# Tuning a minibinder against a Pseudomonas putative acyl carrier protein

The target is a putative acyl carrier protein from Pseudomonas.

Target sequence: MDKKTTIKHWLVAYIADLVGIDQAEVAQDVPFSTFGLDSAAVIGMTGDLSDWLSTEIDPTVVYEHPTIEALATHAWEASETAAA

Starting binder: SRDEREIRRARVRLIIAIFVLAEFIAKYPGQEGNPRIRRIGRQVVRFLLSSIENLGNTIERVRRRRANQ

Predicted structure:
């Protein structure tokens, strides 16, 4: 399983647990607000993601990348740049 | 200019961090026992503190750059 897909799965699991829904119900191409997540929850999620990846991710990127697909792509790119 | 854009970006990040903290405090009073809420709270505070540090670092970087001109 590639790293971007692993990041997507981590985000799906995180949101499913936070909201209390099945992972199958977490669409990856809709804005985080669709799940009722406010700014604090999304900032917290991004901080936890950064810790898990050991990669610094500016949490404000969620305003430019407001879906699991977009955020995972950004996080993957950031982690590849830091590894270089 | 580059210096002005860097400082503006750092200020906007700090303003966002302040609003996020205020939203968190308003929405989750008395939720300190909930581990999910506590974890979010720690990340929100971390974001605020890092945003303060980022602004200070940006100001110092600009000061050093101008001192070398």

All structures here, and all judgments of whether binding rises, falls or holds, are computed rather than measured.

## 1. F47I

Phe47, on the binder's second helix, rests against the target's Ile43, Pro59 and Thr60. Does F47I weaken the predicted hold relative to the incumbent, the best design so far?

Yes, greatly. The variant has no reliable modelled placement, perhaps because isoleucine cannot cover this largely nonpolar patch as a broad ring does.

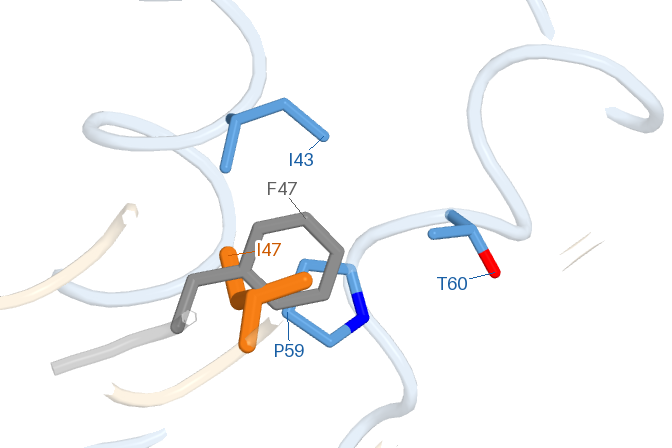
F47I beside target Ile43, Pro59 and Thr60, with the old side chain gray, the new one orange and target residues blue. Throughout, dashed lines are the polar contacts of just the one model drawn; the text counts only contacts that most of the models share.

## 2. E23A

Glu23, on the binder's first helix, hydrogen-bonds to the backbone of target Ser39 and Ala40 but lies against the similarly charged Asp38. Is it correct that E23A outperforms the incumbent?

No, predicted binding is on par, so the incumbent stays. Ala23 only grazes Ser39, and binder Ile16 loses target Thr60. Relief from repulsion may offset the lost contacts.

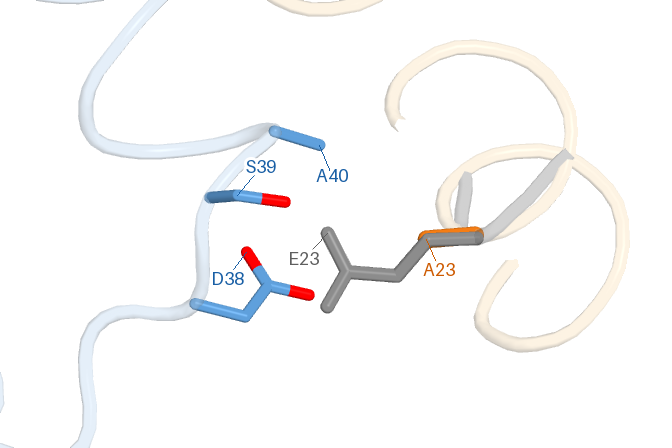
E23A with target Asp38, Ser39 and Ala40.

## 3. K27V

The binder's Lys27, one turn along, forms a salt bridge with target Asp38. Does the K27V variant retain less predicted affinity?

No, it retains about the same, and is not adopted. Val27 just brushes Asp38, suggesting that the bridge contributes little.

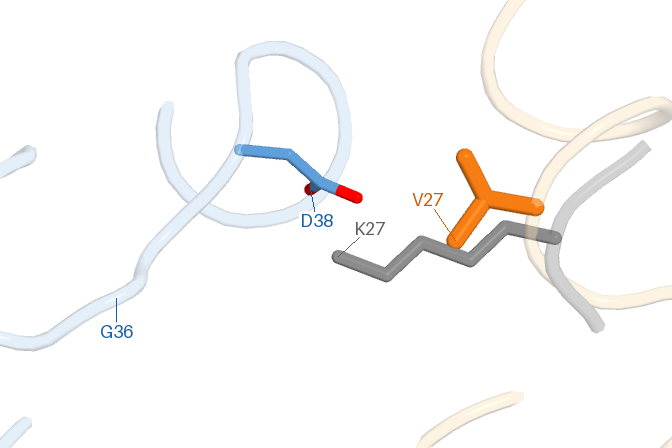
K27V with target Gly36 and Asp38.

## 4. Q43K

Gln43, on the binder's second helix, lies over target Gly44 and Gly47 and hydrogen-bonds to Asp48 and Asp51. True or false: Q43K is predicted to bind less tightly.

True, by a wide margin, and no convincing complex emerges. Lysine complements the aspartates in charge, but probably cannot reproduce the amide's fit and hydrogen-bond geometry.

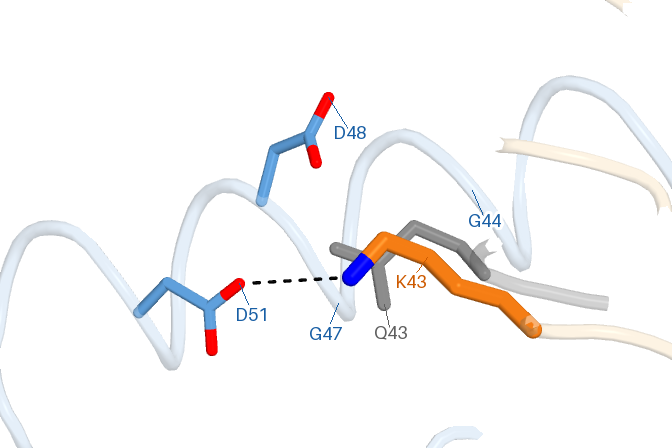
Q43K with target Gly44, Gly47, Asp48 and Asp51.

## 5. E23K and K27V

The binder's Glu23 and Lys27 both contact target Asp38. Could combining E23K and K27V cost some grip?

No, the predicted grip tightens, and this variant becomes the incumbent. Lys23 leans on Asp38, Val27 skims it, and binder Tyr28 now packs against it too. Since K27V alone was neutral, the gain plausibly comes from a positive charge replacing a negative one near Asp38, though it may require both substitutions.

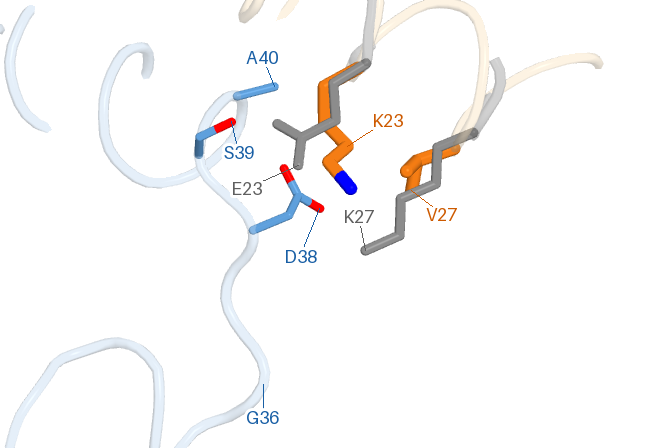
E23K and K27V with target Gly36, Asp38, Ser39 and Ala40.

## 6. Y28F

Tyr28, on the binder's first helix, both touches and hydrogen-bonds to target Asp38. If we introduce Y28F, should we expect improvement?

No, expect a steep decline, with no dependable pose. Phenylalanine lacks only the hydroxyl, so that group's hydrogen bond looks important.

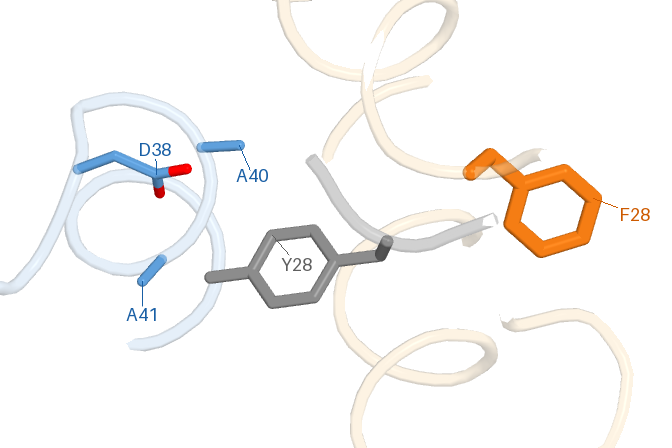
Y28F with target Asp38, Ala40 and Ala41.

## 7. R46V

Arg46, on the binder's second helix, makes a salt bridge to target Asp51. Does R46V reduce the predicted hold?

Yes, the hold is reduced. Val46 makes no lasting contact, and binder Ile16 slips off target Tyr63. Valine presumably lacks the reach and charge that Asp51 favors.

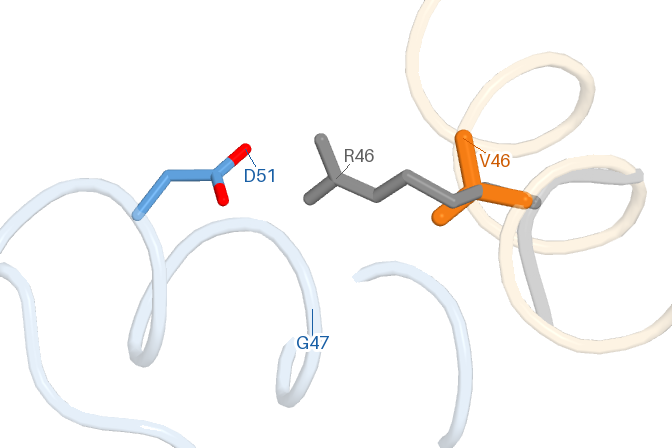
R46V with target Gly47 and Asp51.

## 8. I16E

Ile16, on the binder's first helix, sits against target Thr60 and Tyr63. Is it correct that I16E outperforms the incumbent?

Correct; predicted binding improves, and the substitution is kept. Glu16 still packs on Tyr63 and adds a hydrogen bond to it, which may explain the gain. Elsewhere, binder Arg36 shifts its packing from target Asp17 to Tyr14, and binder Ile40 from target Ala40 to Gly44.

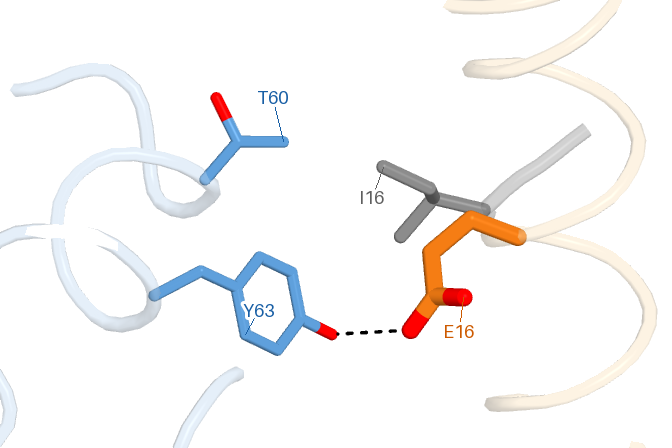
I16E with target Thr60 and Tyr63.

## 9. Y28W

The binder's Tyr28 still supplies packing and a hydrogen bond to target Asp38. Does the Y28W variant retain less predicted affinity?

Yes, far less. Trp28 finds no consistent contact, and binder Lys23 also loses Asp38. Together with Y28F, this suggests that the site needs tyrosine's precisely placed hydroxyl as well as a ring.

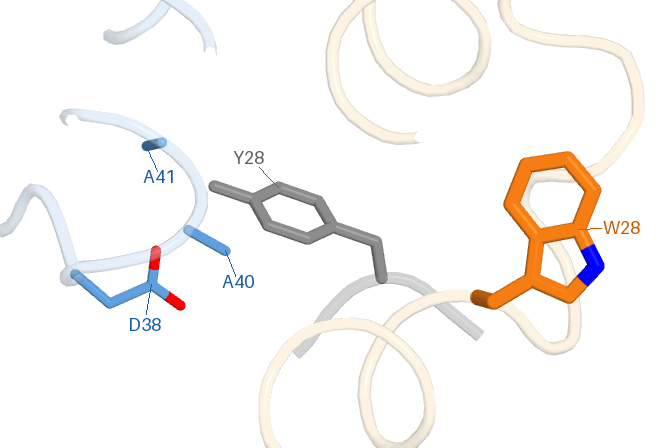
Y28W with target Asp38, Ala40 and Ala41.

## 10. R36S and I40N

On the binder's second helix, Arg36 touches target Tyr14 and pairs with Asp17, while Ile40 nestles against Leu18, Ala41 and Gly44. True or false: R36S with I40N is predicted to bind less tightly.

True, much less, and the placement becomes uncertain. Serine may be too short, or asparagine too polar for its surroundings; this variant cannot separate the two.

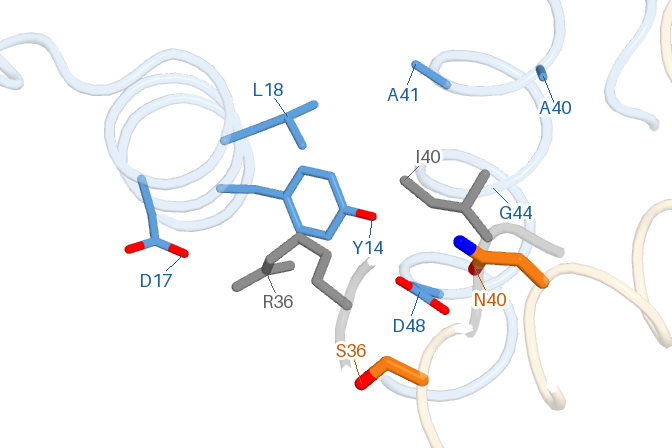
R36S and I40N with target residues including Tyr14, Asp17, Leu18, Ala41 and Gly44.

## 11. K23I and F47I

The binder's Lys23 contacts target Asp38, and its Phe47 covers target Ile43, Pro59 and Thr60. Could K23I with F47I cost some grip?

Yes, the predicted grip loosens drastically, leaving no trustworthy pose. F47I did this alone on the starting design, so little can be concluded about K23I.

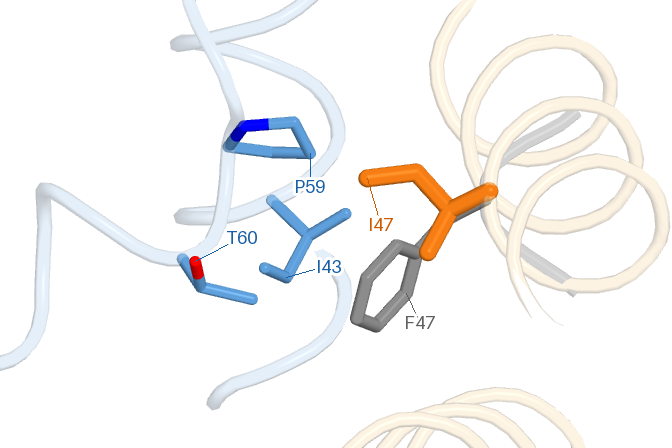
F47I laid onto the earlier design's pose, with target Ile43, Pro59 and Thr60.

## 12. R13N and F24V

On the binder's first helix, Arg13 forms a salt bridge with target Asp58, and Phe24 presses on target Ala40. If we introduce R13N and F24V, should we expect improvement?

No, expect a large decline, with no well-defined complex. The lost charge, the lost ring or both could be responsible.

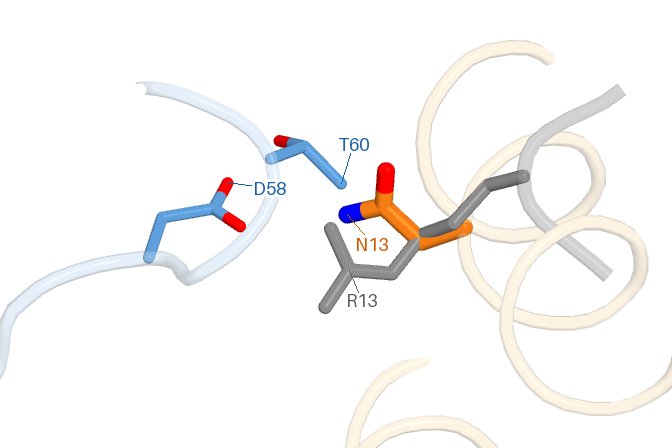
R13N with target Asp58 and Thr60.

## 13. F24M

F24M alone replaces the binder's ring over target Ala40 with a flexible nonpolar chain. Does it reduce the predicted hold?

Yes, severely, and the binder cannot be placed with confidence. Hydrophobicity alone seems insufficient; a flat, rigid ring may matter here, which could also account for the variant containing F24V.

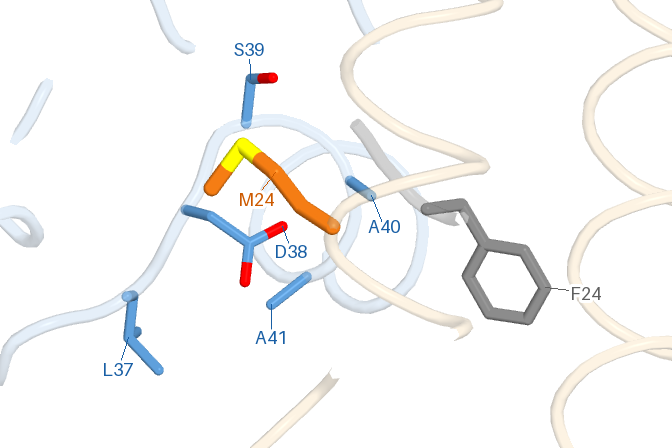
F24M laid onto the earlier design's pose, with target residues Leu37 through Ala41.

## 14. I40H

The binder's Ile40 fits against target Leu18, Ala41 and Gly44. Is it correct that I40H outperforms the incumbent?

No, it is predicted to underperform badly, without a credible pose. A polar ring probably suits this close, nonpolar spot poorly, and the earlier variant containing I40N agrees with that reading.

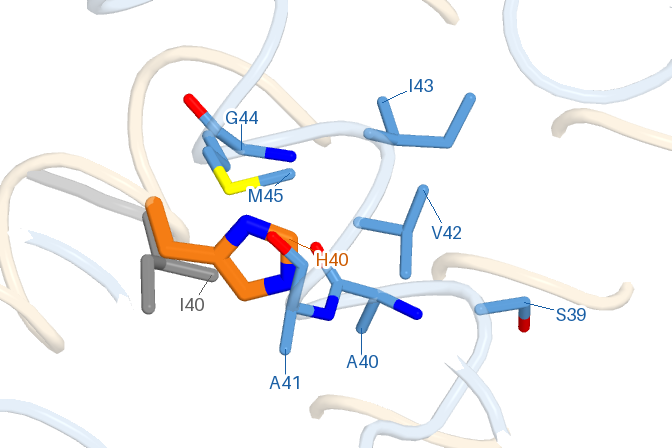
I40H laid onto the earlier design's pose, with target residues Ser39 through Met45.

## 15. R36Q

The binder's Arg36 lies against target Tyr14 and forms a salt bridge with Asp17. Does the R36Q variant retain less predicted affinity?

No, it holds more and becomes the incumbent. Gln36 gives up the bridge but packs on target Tyr14 and Leu18 and hydrogen-bonds to the backbone of both. A well-placed amide apparently serves better here than a charge.

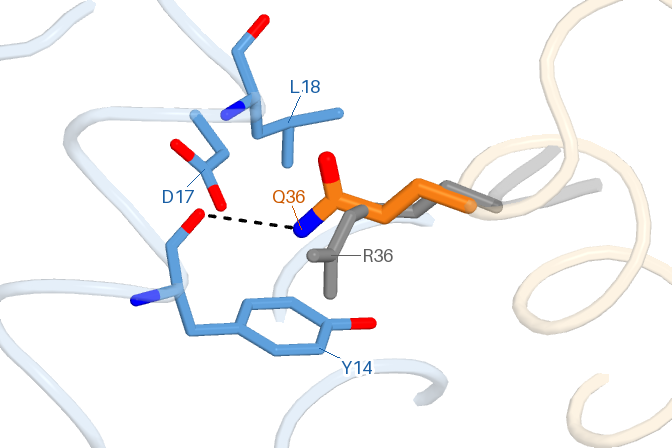
R36Q with target Tyr14, Asp17 and Leu18.

## 16. P29A and G56A

Neither Pro29, in the binder's loop, nor Gly56, in its second helix, steadily touches the target. True or false: P29A with G56A is predicted to bind less tightly.

False; it is predicted to bind more tightly, and both substitutions are kept. Neither alanine engages the target, so contacts do not explain the gain. Alanine may stabilize the helix better than glycine, but neither change was tried alone.

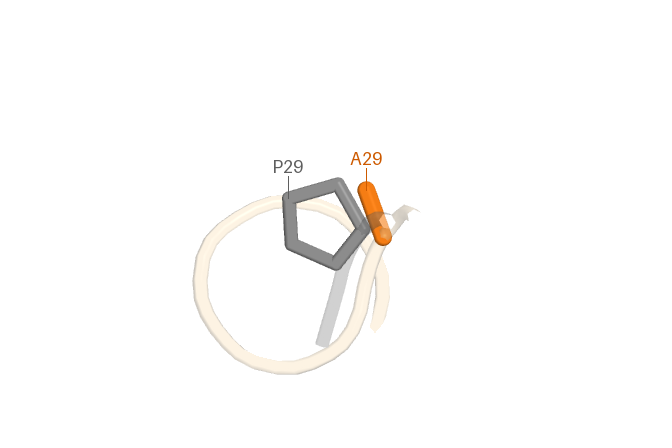
P29A, with no target residue close enough to be drawn.

## The resulting design

The best design carries I16E, E23K, K27V, P29A, R36Q and G56A. Its modelled interface is confident, and it is predicted to bind far better than the starting binder.

Final sequence: SRDEREIRRARVRLIEAIFVLAKFIAVYAGQEGNPQIRRIGRQVVRFLLSSIENLANTIERVRRRRANQ

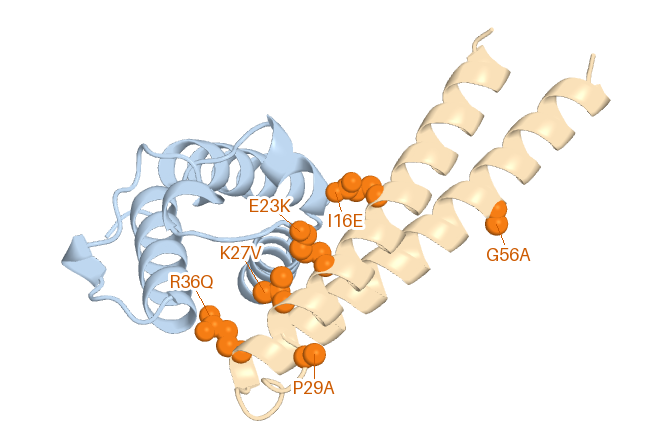
The final complex, with the target pale blue, the binder pale orange and side chains that differ from the start as orange spheres.

## What this target wants

The predictions favor a nonpolar center with specific shapes: binder Phe24 on target Ala40, binder Ile40 against target Leu18, Ala41 and Gly44, and binder Phe47 over target Ile43, Pro59 and Thr60. The binder's Val20 and Val44 also pack here but were never varied.

Around that center, they favor precise hydrogen bonds from binder to target: Tyr28 to Asp38, Gln43 to Asp48 and Asp51, Glu16 to Tyr63, and Gln36 to the backbone of Tyr14 and Leu18.

Positive charge appears useful only in places. Binder Arg46 is favored opposite target Asp51, as is binder Lys23, alongside Val27, near target Asp38. The salt bridges from binder positions 27 and 36 seem dispensable, while those from Arg13 and Arg39 were not tested individually.

The predictions argue against replacing either phenylalanine with a nonaromatic side chain, putting a polar residue at binder position 40, exchanging Tyr28 for another ring, or trading Gln43 for lysine simply because aspartates are nearby.